# Mutating an antibody Fv against a TetR family regulator

The target was a TetR family transcriptional regulator from Mycobacteriaceae.

Target sequence: MIAQELENRNPALFDELRRTEKPTNEQSDAVIDVLSDALMKTFGPDWVPNDYGLKIERAIDAYLETWPIYR

Starting heavy and light chains, each numbered sequentially: VH: EVQLQQSGTVLARPGTSVKMSCKASGYTFTDNIIHWVKQRPGQGLEWIGSIYPDRGGTNYKQKFKGKAKLTAVTSASTAYMEVNSLTNEDSAVYYCTRTYYYYAFAYWGQGTLVTVSA VL: DIQMTQTTSSLSASLGDRVTIGCRASQDIYRGLNWYQQKPDGAVRLLIYYRSNLLSGVPSRFSGSGSGTHFSLTISNLEQEDIGTYFCHQMTPPDSTFGSGTKLEIK

In silico complex, binder last:
């Protein structure tokens, strides 16, 4: 999921992350930006995510648990 | 780059209505949800509701149902809030805001001050 | 409805202090817990999203922690520019709730 959204929306970042062991803060900001944008597109008129949106939420949770953004 | 420019200060009489605006720039207006927040003098932030400009879908906090009306004009990239039957309790600064970084409100308008006085 | 409680309404501290501001939710919130700063002039900015993640451009002396129903914002090495009111915020679409706010003053 993360890989697919990155490859479609930010292929340069996708290639960078394939070559890194740990993302930088800037790379993580960009990952969350991509996933947040994808999440927004899953909302119906009631502002509730669909099934794909729920998967995106779980992906964001997993990413931030693995790579918390401290500065 | 993302900016939310709100309409100016309003002086209003009790029992009237006010309609304020929030003009968005720096992003595709229909791609995100606009939220509205109230703050009375010396008080905290109160979420009023949201509008999804793509389809006009709205959600309101229970206390604001029937009191506030959210609309949007996509061709003008502008969201509106109308507050009816004004009383002193409606004297407040009203903010529009938009999400970024998951469900966080990262972009805020400068606020519209509404003062209701007899 | 989810209620957000900040039991400390105002707080006075000295420059250089470490300050902790608490926030409690009426039920578990795993998503959408955020922290905002409102400056005395009314300007609001996002500091922290999803419990602990610091927004770009926010000083590293700000940090967030907590889980479940208990959360905190910590400011280490307090500076003059940190004067303002701090709000916690939950977002569980389509609902959103702010805490009552904690006003921070410097002695």
């Amino acid at each position: 999921m993360i890989a697919q959204e990155l490859e479609n929306r930010n292929p340069a970042l996708f290639d960078e992350l394939r070559r890194t062991e740990k993302p930088t803060n800037e790379q993580s900001d960009a990952v969350i930006d991509v996933l947040s944008d994808a999440l927004m597109k899953t909302f119906g008129p009631d502002w509730v995510p669909n099934d794909y949106g729920l998967k995106i939420e779980r992906a964001i949770d997993a990413y931030l648990e693995t790579w918390p953004i401290y500065r | 780059e993302v900016q939310l420019q709100q309409s100016g200060t309003v002086l209003a009489r009790p029992g009237t209505s006010v309609k304020m605006s929030c003009k968005a720039s720096g992003y595709t207006f229909t791609d995100n949800i606009i939220h509205w927040v109230k703050q009375r003098p010396g008080q905290g932030l109160e979420w009023i509701g949201s509008i999804y400009p793509d389809r006009g879908g709205t959600n309101y906090k229970q206390k604001f149902k029937g009191k506030a009306k959210l609309t949007a004009v996509t061709s003008a990239s502008t969201a509106y809030m109308e507050v009816n039957s004004l009383t002193n309790e409606d004297s407040a600064v009203y903010y529009c805001t938009r999400t970024y970084y998951y469900y966080a409100f990262a972009y805020w308008g400068q606020g519209t001050l509404v003062t209701v006085s007899a | 409805d989810i209620q957000m409680t900040q039991t400390t309404s105002s707080l006075s501290a000295s420059l250089g202090d470490r300050v902790t501001i608490g926030c409690r939710a009426s039920q578990d919130i795993y998503r959408g817990l955020n922290w905002y700063q409102q400056k005395p002039d009314g300007a609001v900015r996002l500091l922290i999203y999803y419990r602990s993640n610091l927004l770009s451009g926010v000083p590293s002396r700000f940090s967030g922690s907590g889980s479940g129903t208990h959360f905190s914002l910590t400011i280490s090495n307090l500076e003059q520019e940190d004067i303002g009111t701090y709000f916690c915020h939950q977002m569980t679409p389509p609902d959103s709730t702010f805490g009552s706010g904690t006003k921070l003053e410097i002695k």

All structures and binding changes described here were predicted by computation, not observed in experiments.

## Heavy Y52N and G57Y

The variant carrying Y52N and G57Y was predicted to be affinity-enhancing and became the reference. Heavy Tyr52 had packed against target Phe43 and Gly44, whereas Asn52 only grazed Gly44. Heavy Tyr57 lay against target Pro45, which glycine had scarcely reached. Aromatic rings stack well on proline, so moving the ring along CDR-H2 may have suited this target loop, although neither mutation was tested alone.

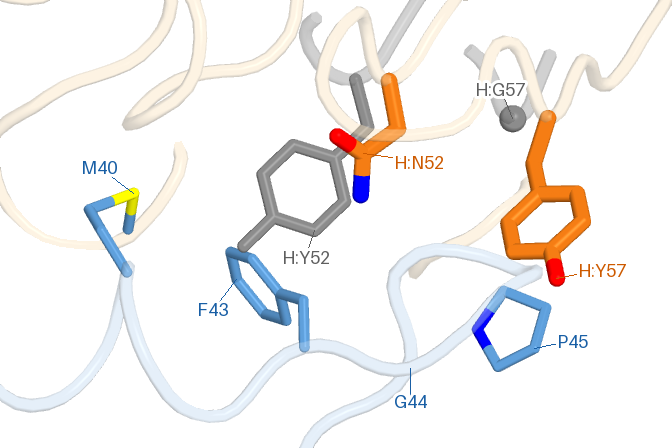
Heavy Y52N and G57Y near target Phe43, Gly44 and Pro45, with old side chains gray, new ones orange and target residues blue. The close-ups each come from a single predicted structure, whose polar contacts are dashed; the text follows the consensus of the predictions, so the two can differ.

## Heavy T99L, light N53T and P93Y

These mutations were predicted to make binding far worse, and the reference stayed. Heavy Thr99 and light Pro93 had flanked target Trp47, while light Asn53 had touched target Leu64 and hydrogen-bonded to the Ile69 backbone. No reliable pose emerged, so crowding of Trp47 by larger side chains was only a possibility.

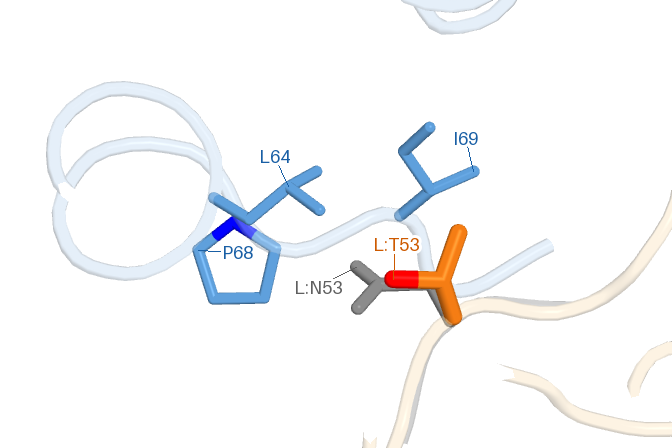
Light N53T laid onto the earlier design's pose, near target Leu64, Pro68 and Ile69.

## Light Y30I and P93F

For Y30I with P93F, the computed call was worse, and neither was kept. Light Ile30 lost the tyrosine's contact with target Asp61. Light Phe93 reached target Phe43 as well as Trp47, but heavy Ile33 and His35 lost their respective contacts with those residues. The added ring may have displaced existing packing.

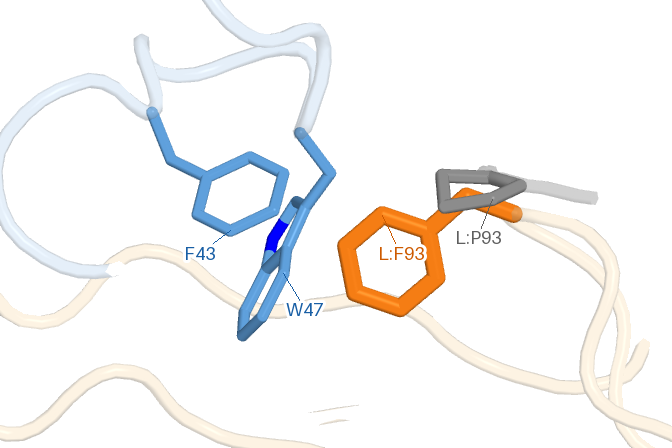
Light P93F beside target Phe43 and Trp47.

## Heavy Y100K and Y103N, light R31S and Y49D

This form of the binder was predicted to grip far less tightly and was discarded. Heavy Tyr100 had hydrogen-bonded to target Asp33 and Asp37, and heavy Tyr103 had packed among target Leu39, Phe43 and Trp47 while bonding to Glu57. Light Arg31 had paired with target Asp61, and light Tyr49 had touched target Ile32. The variant could not be placed confidently, but it shed aromatic surface and added a carboxylate against an acidic target.

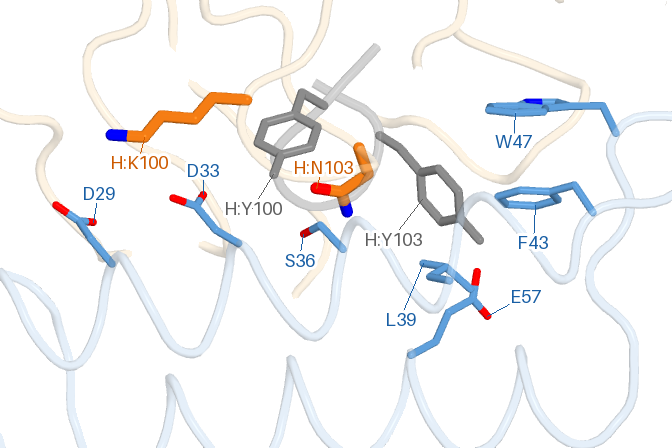
Heavy Y100K and Y103N with target Asp33, Ser36, Leu39, Phe43, Trp47 and Glu57.

## Heavy H35M and Y103L, light R51Y and M91V

The modelled interaction lost much of its strength against the reference, which was retained. Heavy His35 and light Met91 had both packed against target Trp47, and light Arg51 had lain near target Glu65. Leucine at heavy 103 remained hydrophobic but could not supply tyrosine's hydrogen bond to target Glu57. Without a dependable pose, the cause stayed uncertain.

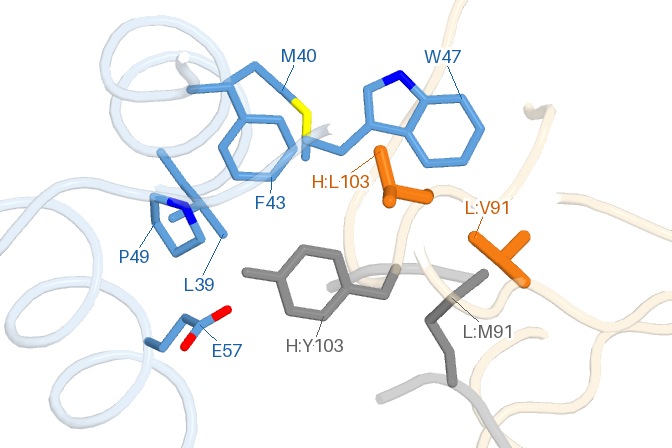
Heavy Y103L and light M91V with target Leu39, Phe43, Trp47 and Glu57.

## Light Y30F, Y49E and P93I

With these in place, the binder was predicted to underperform the reference badly and was dropped. The original residues had touched target Asp61, Ile32 and Trp47, respectively. Glutamate seemed a poor partner for nonpolar Ile32, though the variant gave no trustworthy pose to check.

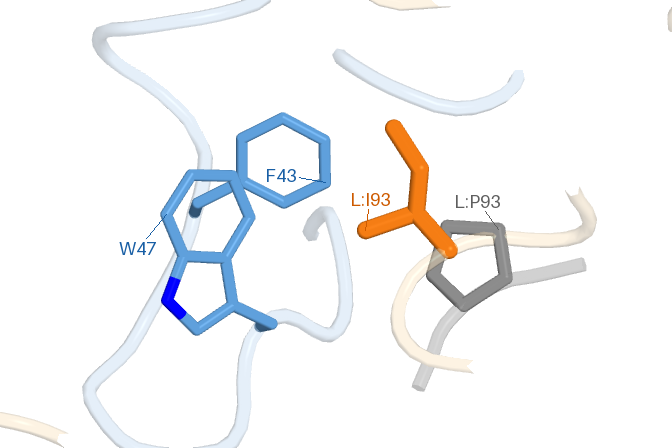
Light P93I beside target Phe43 and Trp47.

## Heavy H35Y and Y103F, light L54I and S56G

This variant was predicted to be strongly affinity-lowering and was set aside. Phenylalanine at heavy 103 lacked the hydroxyl that had bonded to target Glu57, and tyrosine added bulk where heavy His35 had met target Trp47. Light Leu54 had made backbone hydrogen bonds to target Ile69 and Arg71, while light Ser56 had only brushed the target. No convincing pose was found to separate these effects.

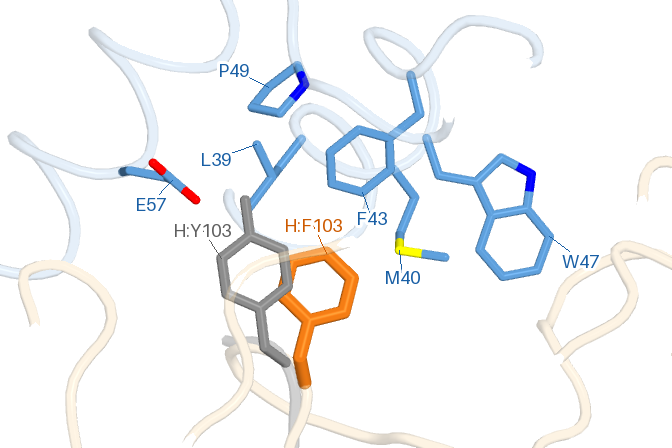
Heavy Y103F with target Leu39, Phe43, Trp47 and Glu57.

## Heavy T99V and Y100R, light Y30R and P93G

Together these were predicted to make the binder bind better, and it became the reference. Heavy Arg100 traded tyrosine's hydrogen bonds and packing for a salt bridge to target Asp33, and neighboring heavy Tyr101 gained a backbone hydrogen bond to target Ser36. Heavy Val99 and light Gly93 gave up packing on target Trp47, and light Arg30 had no stable partner. Added positive charge plausibly suited the acidic surface, but no mutation could take sole credit.

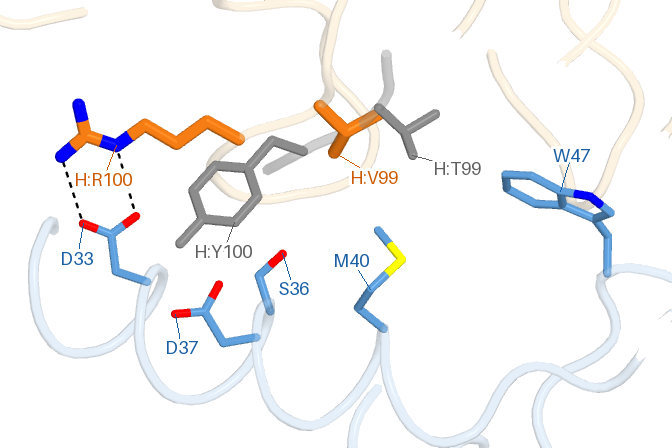
Heavy Y100R and T99V with target Asp33, Ser36, Asp37, Met40 and Trp47.

## Heavy I33V, light R31K, R51Y and L54F

The computed call was far worse, leaving the reference unchanged. Light Lys31 and Tyr51 lost the arginines' salt bridges to target Glu57 and Glu65, respectively, so keeping the charge at light 31 did not keep the contact. Shorter heavy Val33 retained target Trp47 but lost Met40. Light Phe54 kept the backbone bond to target Ile69 but not the one to Arg71.

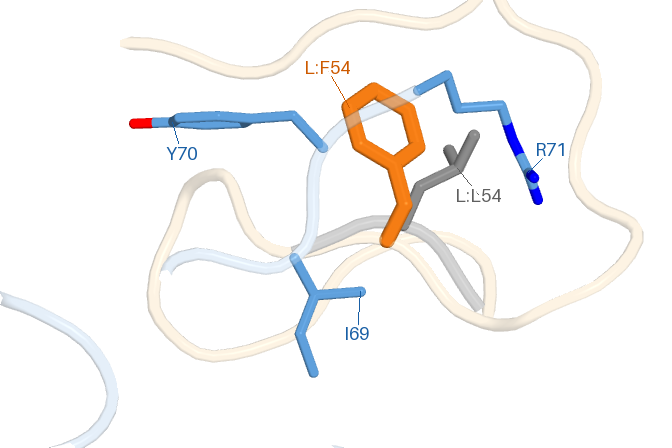
Light L54F beside target Ile69, Tyr70 and Arg71.

## Heavy Y102G, light Y49F, Y50F and L54P

This form was expected to hold the target much less tightly and was rejected. Heavy Tyr102 had packed against target Leu39 and Ile60 and hydrogen-bonded to Asp61 and the Glu57 backbone, whereas glycine only skimmed the surface. Light Phe50 kept its packing but had no hydroxyl for target Asp61 and Glu65. Light Pro54, lacking an amide hydrogen, lost the backbone bonds to the target's tail. New packing between light Phe49 and target Ile69 evidently did not compensate.

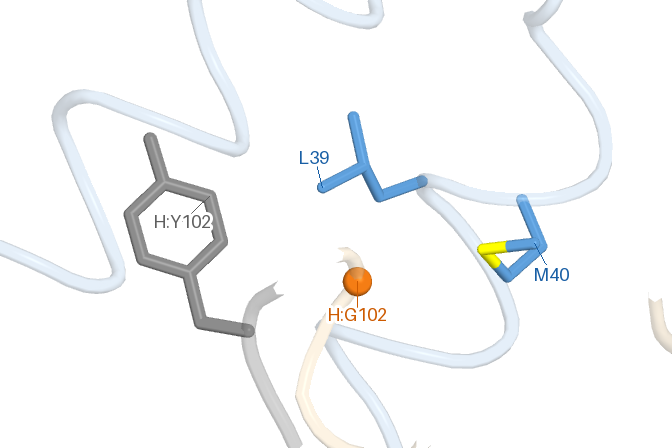
Heavy Y102G near target Leu39 and Met40, with the old binder laid onto the new pose.

## Heavy R100K, light R51S, S52N and L55A

The interaction was predicted to weaken sharply, so the reference stood. Heavy Lys100 formed its salt bridge with target Asp29 instead of Asp33. Light Ser51 lost the bridge to target Glu65, which light Arg31 picked up while losing its packing on Glu57. Light positions 52 and 55 had only marginal contacts to begin with, making the rearranged charge pairs the likelier cause.

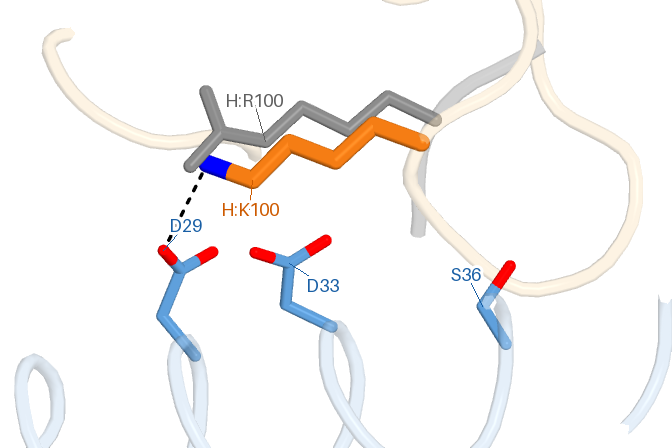
Heavy R100K with target Asp29, Asp33 and Ser36.

## Light S52D, L54Y and G93D

With S52D, L54Y and G93D, the binder fell short of the reference in the predictions and was not kept. Light Tyr54 still packed against target Arg71 but lost the backbone bonds to it and Ile69. Light Asp52 found no steady partner, and light Asp93 only grazed target Trp47. Both added negative charge toward an already acidic protein.

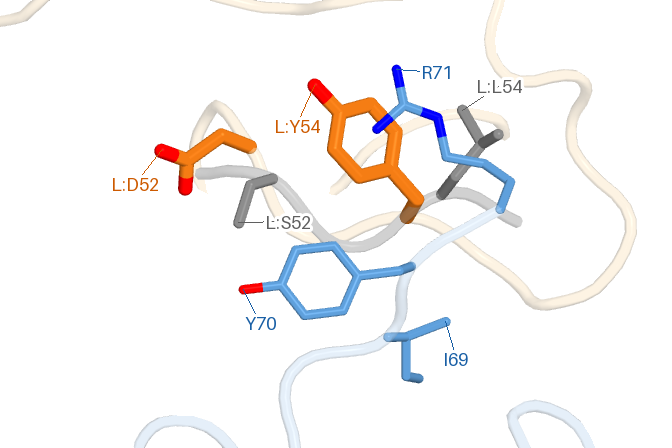
Light L54Y and S52D near target Ile69, Tyr70 and Arg71.

## Heavy R100Q and light Y50G

The R100Q and Y50G variant was predicted to be affinity-lowering and was discarded. Heavy Gln100 replaced the salt bridge with neutral hydrogen bonds to target Asp33 and Asp37. Light Gly50 lost all of tyrosine's packing and hydrogen bonding around target Asp61, Leu64 and Glu65. Either change could have accounted for the decline.

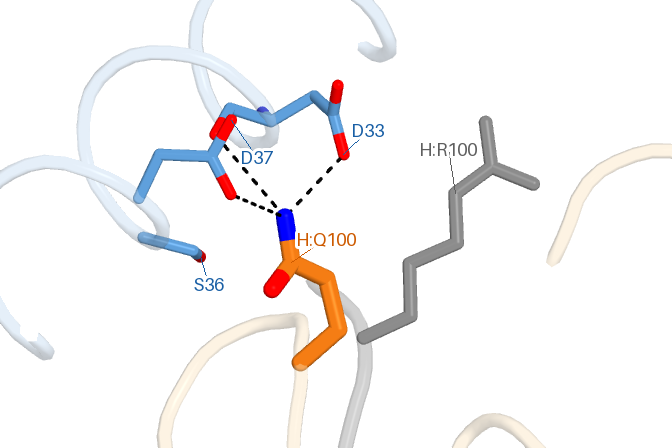
Heavy R100Q with target Asp33, Ser36 and Asp37.

## Heavy D31S, light L55A and P94S

These mutations were predicted to improve binding and were carried into a new reference. Heavy Ser31 gave up a salt bridge to target Lys41, and light Ser94 loosened proline's contact with target Trp47. However, light Ala55 gained a backbone hydrogen bond to target Arg71, and heavy Tyr57 and Thr58 engaged Trp47. The smaller side chains may have let the loops settle differently. L55A had also appeared in a losing variant, so it did not guarantee a gain.

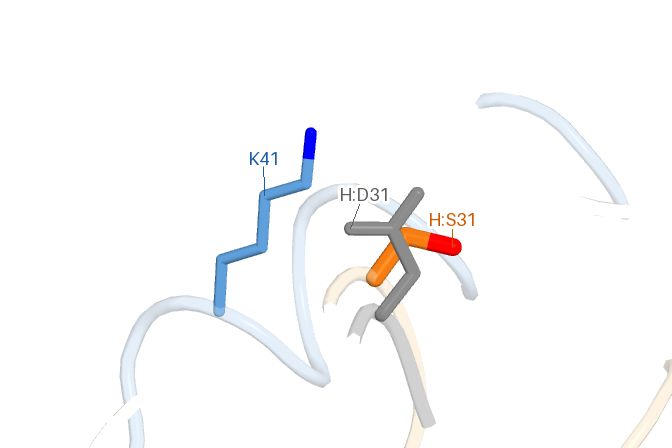
Heavy D31S beside target Lys41.

## Heavy Y102H, light R51K and G93W

The computed call for this trio was far worse, and the reference remained. Heavy His102 kept contact with target Leu39 but lost Ile60 and the hydrogen bonds to Glu57 and Asp61. Light Lys51 barely reached target Glu65, arginine's former salt-bridge partner. Light Trp93 added packing against target Leu39 and Phe43, apparently too little to offset those losses.

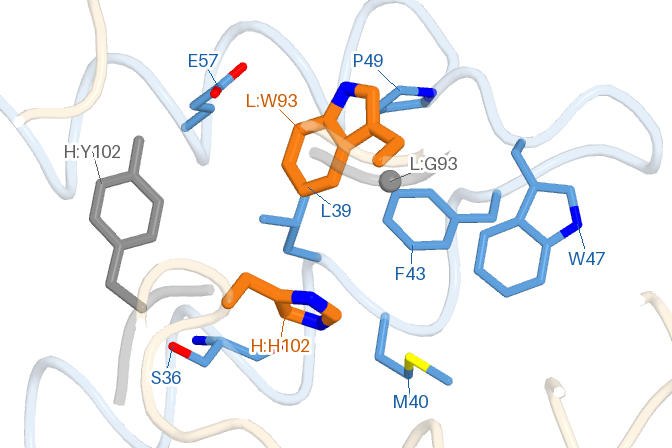
Heavy Y102H and light G93W with target Leu39, Phe43, Trp47 and Glu57.

## Heavy I51L and Y101H, light Y49R and R51P

This form was predicted to grip far more weakly and was dropped. Heavy Ile51 and light Tyr49 had only brushed the target, and heavy Tyr101 had bonded to target Ser36 through its backbone. Proline at light 51 removed the charge that had paired with target Glu65 and may have distorted CDR-L2, but no reliable pose was available to show this.

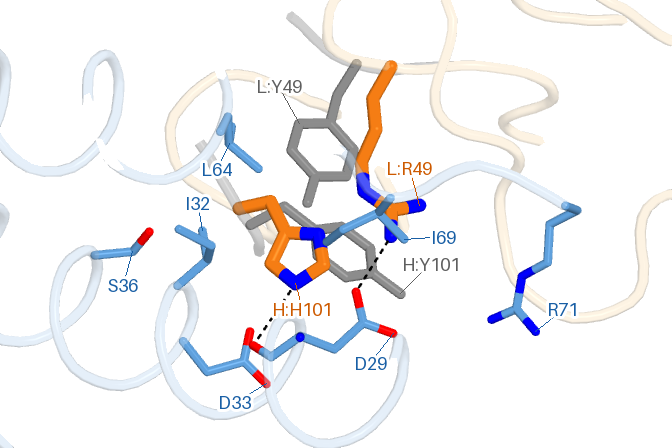
Heavy Y101H and light Y49R with target Ile32, Asp33, Ser36, Leu64 and Ile69.

## Heavy Y57L, light S52Y and S56W

The modelled interaction lost considerable strength, and the reference was kept. Heavy Leu57 retained target Pro45 and Trp47 but lost Gly44. Light Tyr52 gained packing against target Pro68 and Tyr70, while light Trp56 remained peripheral. Elsewhere, light Arg31 lost its salt bridge to target Asp61 and its packing on Glu57. These shifts only partly explained so large a drop.

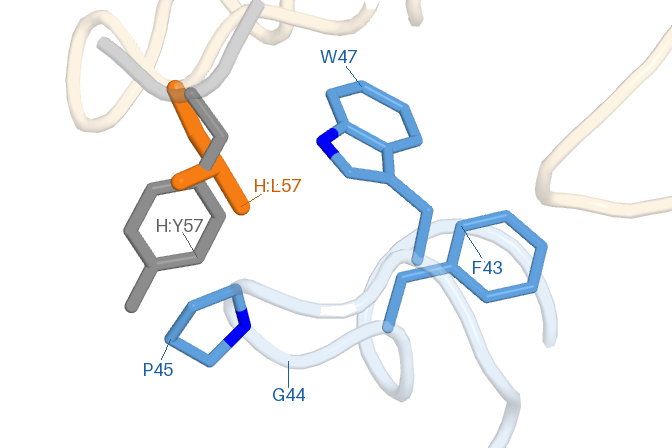
Heavy Y57L with target Phe43, Gly44, Pro45 and Trp47.

## The final design

The best design carried heavy D31S, Y52N, G57Y, T99V and Y100R with light Y30R, L55A, P93G and P94S. It was predicted to bind far better than the starting antibody, with moderate confidence in the modelled interface.

Final sequences: VH: EVQLQQSGTVLARPGTSVKMSCKASGYTFTSNIIHWVKQRPGQGLEWIGSINPDRGYTNYKQKFKGKAKLTAVTSASTAYMEVNSLTNEDSAVYYCTRVRYYYAFAYWGQGTLVTVSA VL: DIQMTQTTSSLSASLGDRVTIGCRASQDIRRGLNWYQQKPDGAVRLLIYYRSNLASGVPSRFSGSGSGTHFSLTISNLEQEDIGTYFCHQMTGSDSTFGSGTKLEIK

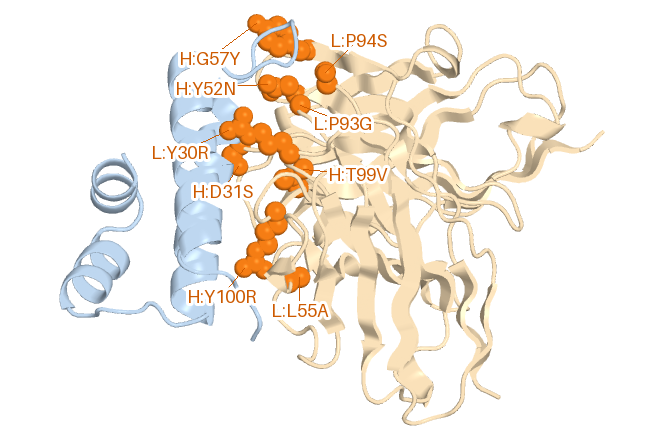
The final complex, with the target pale blue, the binder pale orange and side chains that differ from the start as orange spheres.

## What the predictions favor against this target

Because mutations always came in groups, these preferences were inferences. The predictions favored tyrosines at heavy 102, heavy 103 and light 50, where rings covered target Leu39, Phe43, Ile60 and Leu64 and hydroxyls could bond to Glu57 and Asp61. They favored arginines facing the acidic helices: heavy 100 at target Asp33, light 30 at Asp61, light 31 at Glu57 and Asp61, and light 51 at Glu65.

At the edges, they favored a tyrosine at heavy 57 against target Gly44, Pro45 and Trp47, and light Leu54 and Ala55 making backbone bonds to the target's tail at Ile69 and Arg71. Changes to avoid were replacing the central tyrosines, swapping arginine for lysine, adding acidic residues to the light chain, substituting light Leu54 and placing bulky side chains at light 93.